Side-chain requirements of a minibinder against a Ruminococcus EndoU domain-containing protein

This site on a Ruminococcus EndoU domain-containing protein posed a problem of mixed chemistry. Its strands and adjoining loops placed hydrophobic side chains among acids, lysines and exposed backbone, so a binder had to cover nonpolar surface without stranding polar groups. All structures and binding changes described here were computed, and none was measured in the laboratory.

Target sequence: MENKILEGERVGSSNRIKGGHSPKINDANPKYSVEVQQTFPDGTKKIKFITEFPDGNVSKIKTSTIFPDNWSDAKIIDSIKQVGDGVPIGKRIADNSYLYRDIIDGVQIEVIKQGNNVIAGYPTGGGTTGLPTGFTSK

Starting design, an 81-residue minibinder: DKKKKESNKEIEEEFKEQFKRFDKMFKKLVDMLKDAESDGNSNKDDIRFLKISIRKLIERMEREEKAYEKFLERVEKEELQ

Computed backbone of the complex, before any changes:
Amino acid sequence: MENKILEGERVGSSNRIKGGHSPKINDANPKYSVEVQQTFPDGTKKIKFITEFPDGNVSKIKTSTIFPDNWSDAKIIDSIKQVGDGVPIGKRIADNSYLYRDIIDGVQIEVIKQGNNVIAGYPTGGGTTGLPTGFTSK
Amino acid sequence: DKKKKESNKEIEEEFKEQFKRFDKMFKKLVDMLKDAESDGNSNKDDIRFLKISIRKLIERMEREEKAYEKFLERVEKEELQ
């Protein structure tokens, strides 16, 4: 769960990645190739990246928004937990999950939970008012 | 001595494994670029990203090749002395 949010997670046997929102996803680690596509006013960035897998394969291109460079892994995870402890603003019937959204230290964060299990947490880039695909208002 | 020669052997094997990984990654990135180029203009951002990624990998490979050459040079000096 935390590794999926931070580093990203390989999907089964495919080369696709879910998650990957840590600012540690940058070219300083040679397993990554990263291009910043957009920097948002709140310090988050939209990136394209690929990563080397341990078996020597390379991921498909992943587009992701990463937290600000000065956010530690601990701050990211604590902020996601804090947002997920709030009041949900939407529900996705397909997988019985709930959407949470709040601003922590100027960063707008969305969290998706199934029961008490956080299945996604990511910055939006700021200014989001609508609901993601599949969610209806709660 | 035997311990130093065994350590150098392990270091050389690490370089060889790294070069095998570079070769596999290079072939993979080239294949991804060829696929993106065959899909037309809708993939311009992906094509640029892949070309940059290949250039970064080549620069990594060149740095590691220089490091390997220096390693071999050091080992050769040790064996002559």
């Amino acid at each position: 769960m935390e590794n999926k949010i931070l580093e990203g997670e390989r999907v089964g046997s495919s080369n696709r990645i879910k998650g990957g929102h840590s600012p540690k996803i940058n070219d300083a680690n040679p397993k990554y190739s990263v291009e910043v596509q957009q920097t948002f006013p709140d310090g988050t960035k939209k990136i394209k990246f690929i990563t080397e897998f341990p078996d020597g394969n390379v991921s498909k291109i992943k587009t992701s928004t990463i937290f600000p460079d000065n956010w530690s892994d601990a701050k990211i995870i604590d902020s996601i937990k804090q947002v997920g402890d709030g009041v949900p603003i939407g529900k996705r019937i397909a997988d019985n999950s709930y959407l949470y959204r709040d601003i922590i230290d100027g960063v707008q964060i969305e969290v998706i939970k199934q029961g008490n299990n956080v299945i996604a947490g990511y910055p939006t880039g700021g200014g989001t008012t609508g609901l993601p695909t599949g969610f209806t208002s709660k | 001595d035997k311990k130093k020669k065994e350590s150098n052997k392990e270091i050389e094997e690490e370089f060889k494994e790294q070069f095998k990984r570079f070769d596999k990654m290079f072939k993979k990135l080239v294949d991804m670029l060829k696929d993106a180029e065959s899909d037309g203009n809708s993939n311009k951002d992906d094509i640029r990203f892949l070309k940059i990624s290949i250039r970064k990998l080549i620069e990594r490979m060149e740095r590691e090749e220089k490091a390997y050459e220096k390693f071999l040079e050091r080992v050769e000096k040790e064996e002559l002395q």

Residues belong to the binder unless assigned to the target. Initially, R21, K24, M25 and K28 in helix 1 faced the target's E52 and the loop around its G56. In helix 2, F49 lay against the target's S33–E35, K48–I50 and I61, while K56 and R60 reached its D27 and P30, respectively. Each variant was made from the working design, the best so far, and compared with it.

K28L, L29W and S53Q together were predicted to impair binding. L28 still touched the target's V58, but W29 and Q53 both pressed against its S33, which lost its hydrogen bond from S53 and its contact with F49. The larger side chains may have crowded this spot.

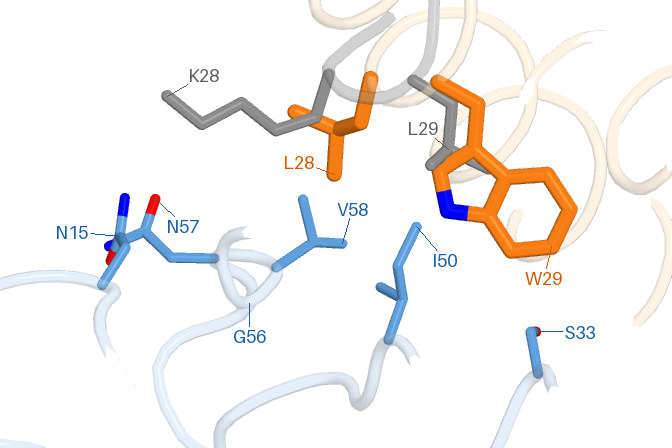
K28L and L29W near the target's S33, I50 and V58, with old side chains gray, new ones orange and target residues blue. In every panel, a dashed line is a polar contact in that particular model; the discussion ignores those that don't recur across predictions.

Our model estimated that K3F, M25R and D45E boosted binding, and all were carried forward. M25 had simply rested against the target's E52, whereas R25 formed a salt bridge with it and hydrogen-bonded to the backbone of target P30. Positions 3 and 45 made little or no contact, so the arginine, well suited to an acid and nearby carbonyls, was the likeliest cause.

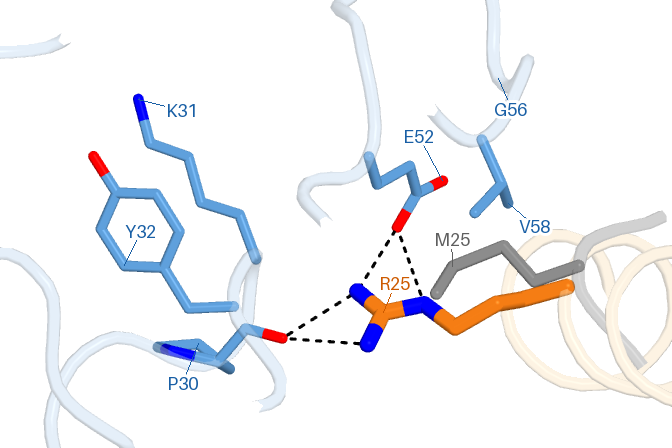
M25R with the target's P30, K31, Y32 and E52.

Versus the working design, E45W, R48N and F49Q were predicted to bind far worse, and no reliable pose emerged. E45 and R48 had only grazed the target, so replacing the extensively packed F49 ring with a polar amide was the chief suspect.

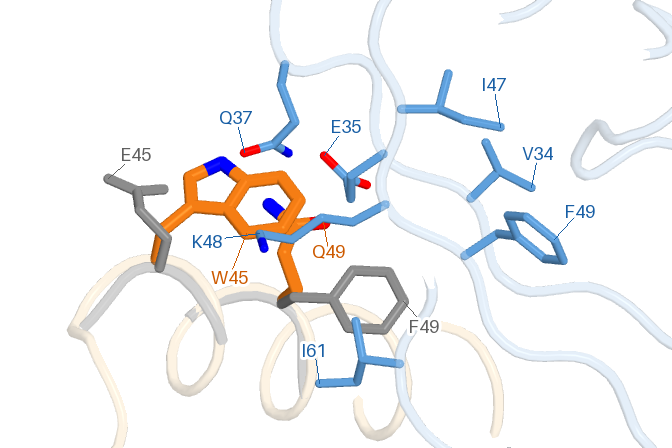
F49Q and E45W, laid onto the earlier design's pose, near the target's E35, Q37, K48 and I61.

In the R21N, R25L, F49W, I52Y variant, predicted recognition of the target was far poorer, with no dependable placement. Both arginines that had paired with the target's E52 were gone, and larger rings had to fit beside its E35. Either could have been responsible.

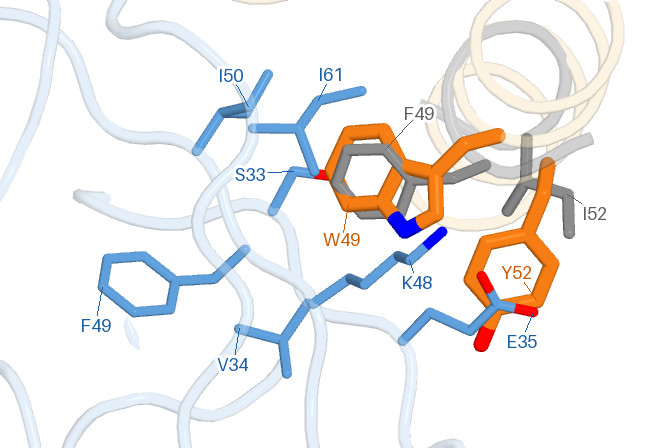
F49W and I52Y with the target's S33–E35, K48–I50 and I61.

When K28P, E45K and F49L were introduced, modelled binding declined sharply. L49 touched the same target residues as phenylalanine, and K45 gained contacts around target E35 and Q37. However, P28 lost the hold on target N57 and V58, and R21 lost its salt bridge. Proline may have distorted helix 1, obscuring the effect of leucine.

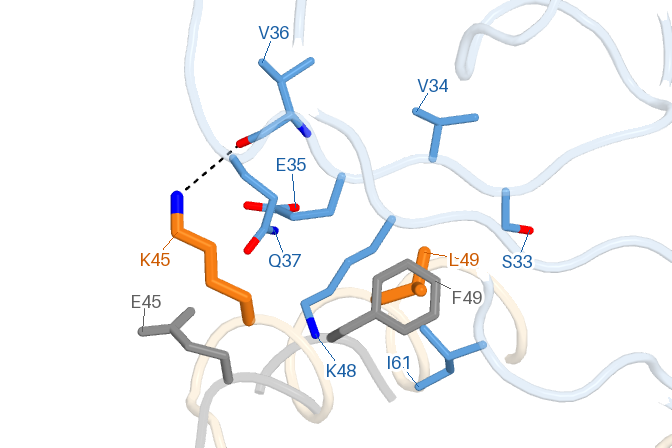
F49L and E45K with the target's E35, V36, Q37 and K48.

K56R with R60K was predicted to impair binding severely, and the pose was left uncertain. K56 had bridged the target's D27 and E35, and R60 had bonded to the backbone of its P30. Both changes preserved charge, and the contacts did not explain so large a loss.

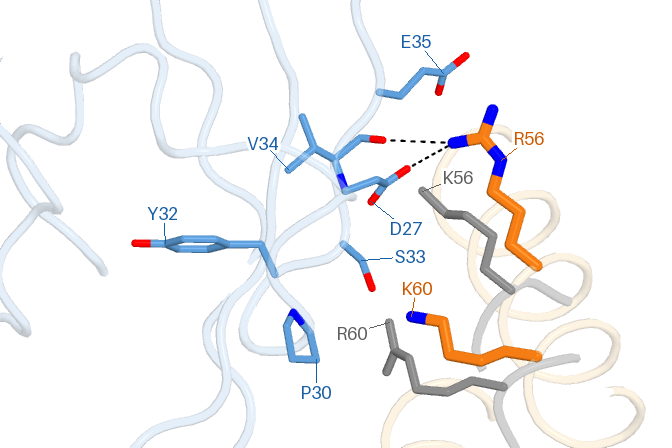
K56R and R60K near the target's D27, P30 and E35.

Our model estimated that K28V and L29M strengthened binding, and both were kept. V28 gave up the lysine's hydrogen bond to target N57 but stayed against target V58. M29 settled onto target I50, which leucine had hardly reached, and F22 now met target P30. Better nonpolar packing apparently outweighed the loss of several hydrogen bonds.

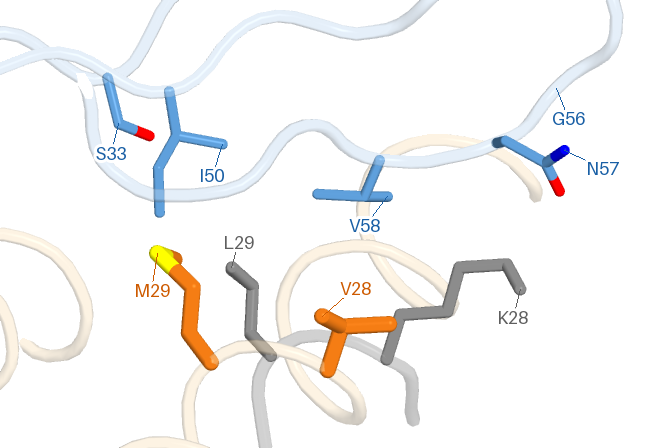
K28V and L29M with the target's I50, N57 and V58.

Versus the working design, K9A, R21N, K24N and S53A were predicted to bind about equally well, and they were not adopted. N24 retained the hydrogen bond to the backbone of target G56, while N21 drew back from target E52. Position 9 made no steady contact and position 53 very little, so these side chains seemed replaceable.

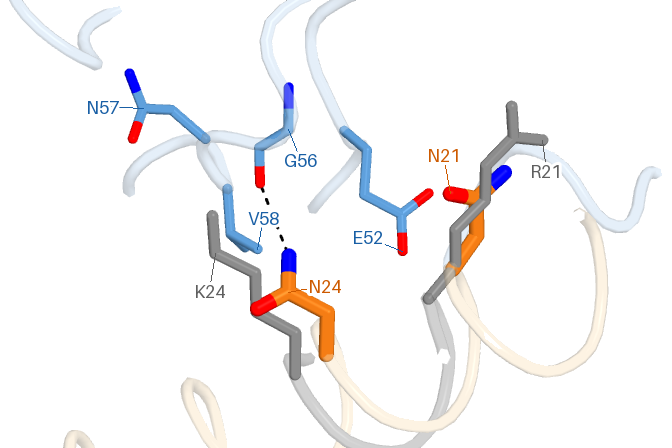
K24N and R21N near the target's E52 and G56.

In the F49Y, L50Q variant, computed recognition was much poorer, and the binder could not be placed with confidence. Both original residues had covered the target's I61. Adding a hydroxyl and an amide there plausibly buried polar groups without partners.

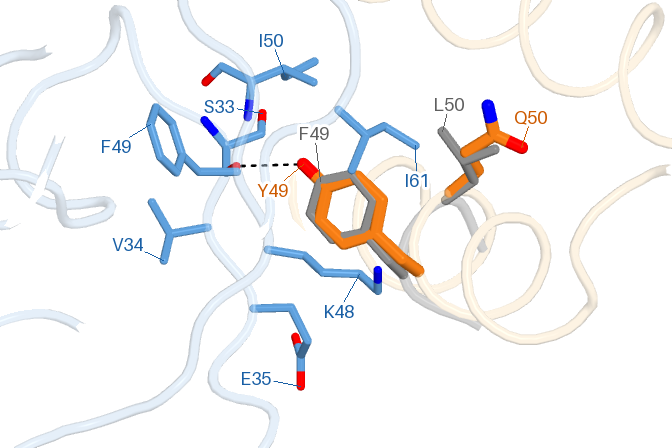
F49Y and L50Q with the target's K48–I50 and I61.

When K24S, D46E and R60W were introduced, predicted binding fell steeply. S24 no longer reached target G56, and E46 lost the salt bridge to target K48 despite keeping its charge. W60 still lay on target P30 but lacked the arginine's bond to the backbone of target D27. R25 also parted from target E52, so the damage was probably shared.

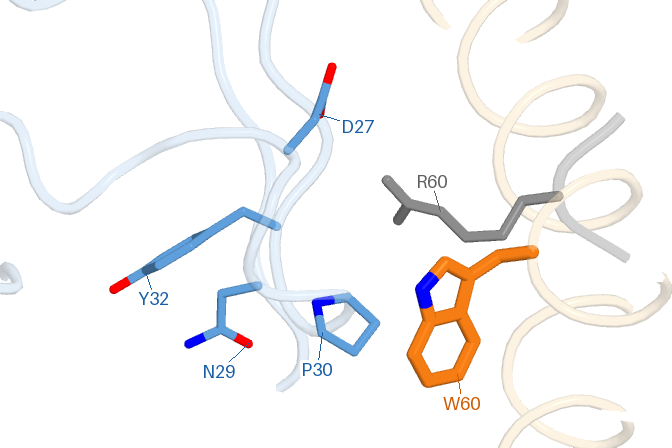
R60W with the target's D27, N29, P30 and Y32.

R21N, K24Q, F49L and S53R were computed to weaken binding greatly, and no credible pose was found. R21N had been tolerated earlier, which shifted suspicion toward the smaller side chain at 49 or the bulky arginine beside the target's S33 and E35.

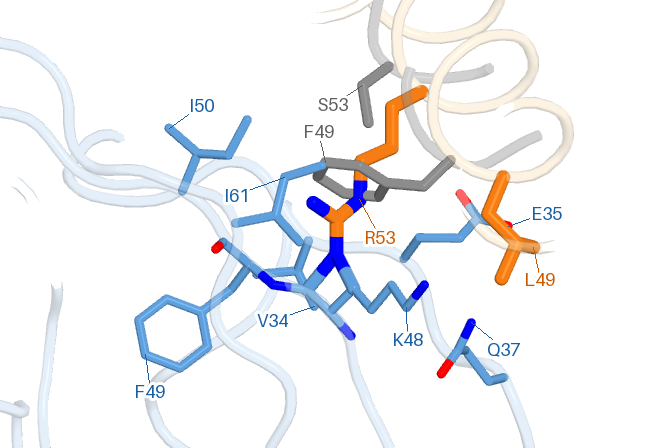
F49L and S53R near the target's E35, K48, I50 and I61.

Our model estimated that M29F, F49E and I52N greatly diminished binding, again without a trustworthy pose. The original residues had supplied packing on the target's strands, including M29 on its I50 and I52 on its E35. A carboxylate at 49, next to that same glutamate, was likely to be especially costly.

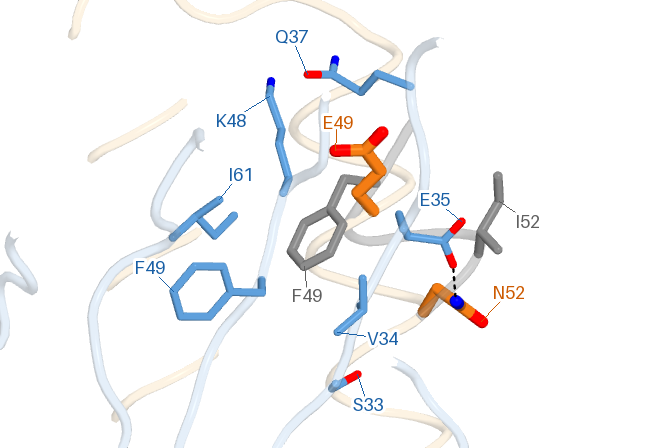
F49E and I52N with the target's E35, K48 and I61.

Versus the working design, K24N with R60K was predicted to bind better, and the pair was retained. N24 preserved the bond to target G56. K60 kept the backbone bond to target D27, added a salt bridge to that residue and reached the backbone of target Y32. Since K24N had appeared in a neutral variant, the lysine probably contributed more.

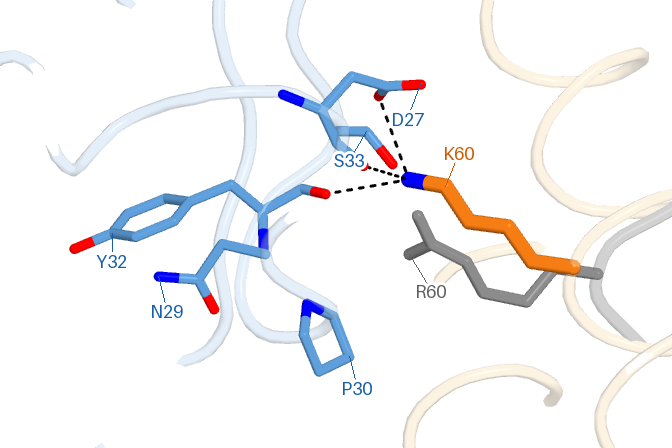
R60K with the target's D27, P30 and Y32.

In the N8A, E13A, R25M variant, predicted recognition was far poorer. Positions 8 and 13 lay outside the interface. R25 had by now been bonding to the backbone of target P30, K31 and Y32, as well as to target S33 and E52, whereas M25 merely packed against target I50 and V58. Loss of this polar network was the most likely explanation.

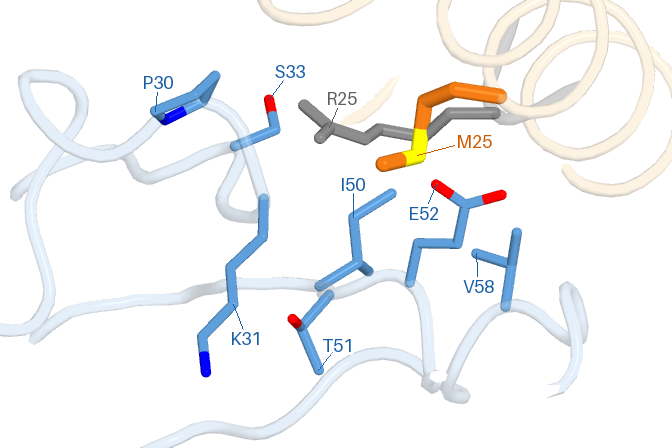
R25M with the target's P30, K31, S33, I50, E52 and V58.

When R21E, M29D, D46M and K60H were introduced, computed binding dropped heavily and the pose became unreliable. The changes removed the charged partners of the target's K48 and D27 and put acids near its E52 and hydrophobic I50. Any of these mismatches might have sufficed.

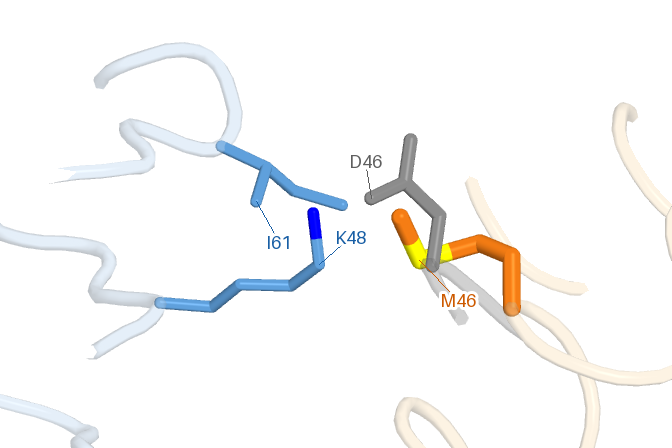
D46M, laid onto the earlier design's pose, with the target's K48 and I61.

K5G, R21T, K56R and L57I were predicted to improve binding, and all entered the working design. T21 packed against target E52 more firmly than arginine had. R56 exchanged the lysine's salt bridge with target E35 for one with target D27 and bonded to the backbone of target V34, while R48 took over target E35. G5 made no steady contact and I57 only brushed target S33. R56 and K60 had fared badly together earlier, so their value apparently depended on the surrounding residues.

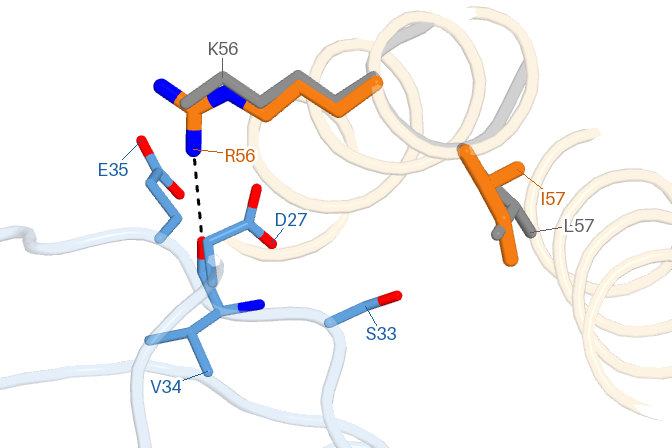
K56R and L57I with the target's D27, S33, V34 and E35.

Our model estimated that K2P, K9A and F26K left binding about the same, and they were set aside. None of these positions held the target before or after, although N24 lost its bond to target G56.

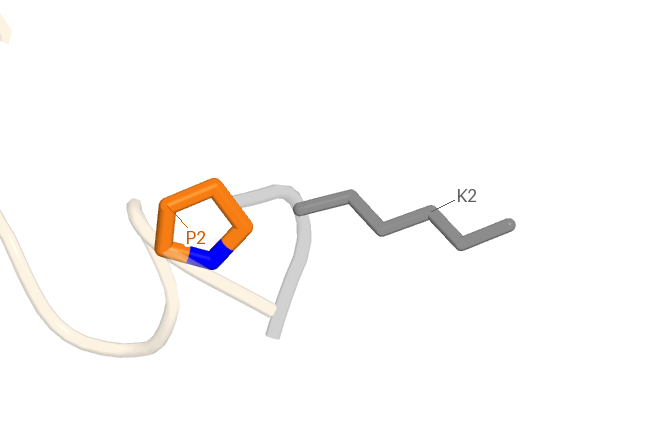
K2P, with the old binder laid onto the new pose and no target residue close enough to draw.

Versus the working design, R25N with V28Y was predicted to bind far worse and gave no convincing pose. Asparagine was presumably too short and lacked the charge to link the target's E52 with its P30–Y32 backbone, and tyrosine may have crowded its V58.

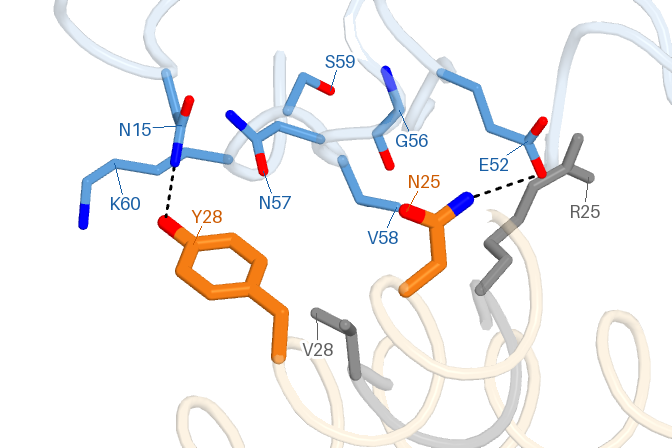
R25N and V28Y near the target's E52 and G56–K60.

In the R25M, R48A, S53A variant, modelled recognition was poorer. M25 packed against target Y32 and I50–E52 but lost the arginine's polar bonds, and A48 lost the salt bridge to target E35. A53, like serine, scarcely touched the target. New hydrogen bonds from T21 and N24 to target E52 apparently did not compensate.

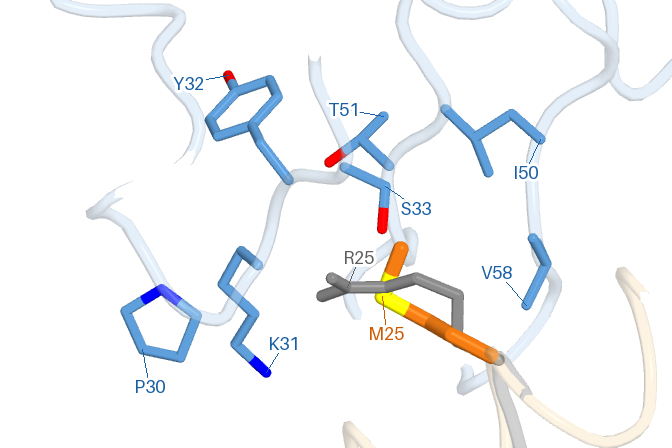
R25M with the target's P30–S33, I50 and T51.

The best design overall came from the K5G, R21T, K56R, L57I variant and also carried K3F, K24N, M25R, K28V, L29M, D45E and R60K. It was predicted to bind far better than the starting design, with a confidently modelled interface.

Final design: DKFKGESNKEIEEEFKEQFKTFDNRFKVMVDMLKDAESDGNSNKEDIRFLKISIRRIIEKMEREEKAYEKFLERVEKEELQ

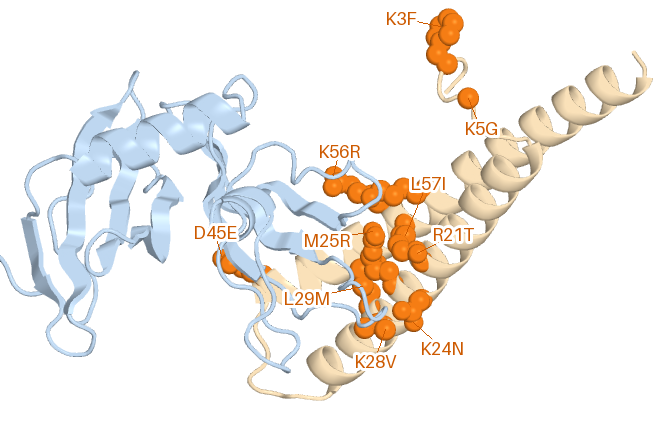
The final complex, with the target pale blue, the binder pale orange and side chains that differ from the start as orange spheres.

Overall, the predictions favored a nonpolar center bordered by well-placed charges, although grouped changes left individual contributions uncertain. The center comprised phenylalanine at 49 on the target's strands, leucine at 50 on its I61, valine at 28 on its V58 and methionines at 29 and 32 on its I50. Around it, the favored arrangement had arginine at 25 joining the target's E52 to its P30–Y32 backbone, R56 and K60 at its D27, R48 at its E35, D46 at its K48, and a hydrogen-bond donor at 24 for its G56. Position 21 did not need a charge. The predictions argued against replacing F49 or R25, placing bulky residues at 29 or 53, putting proline at 28, and introducing polar groups into the nonpolar center.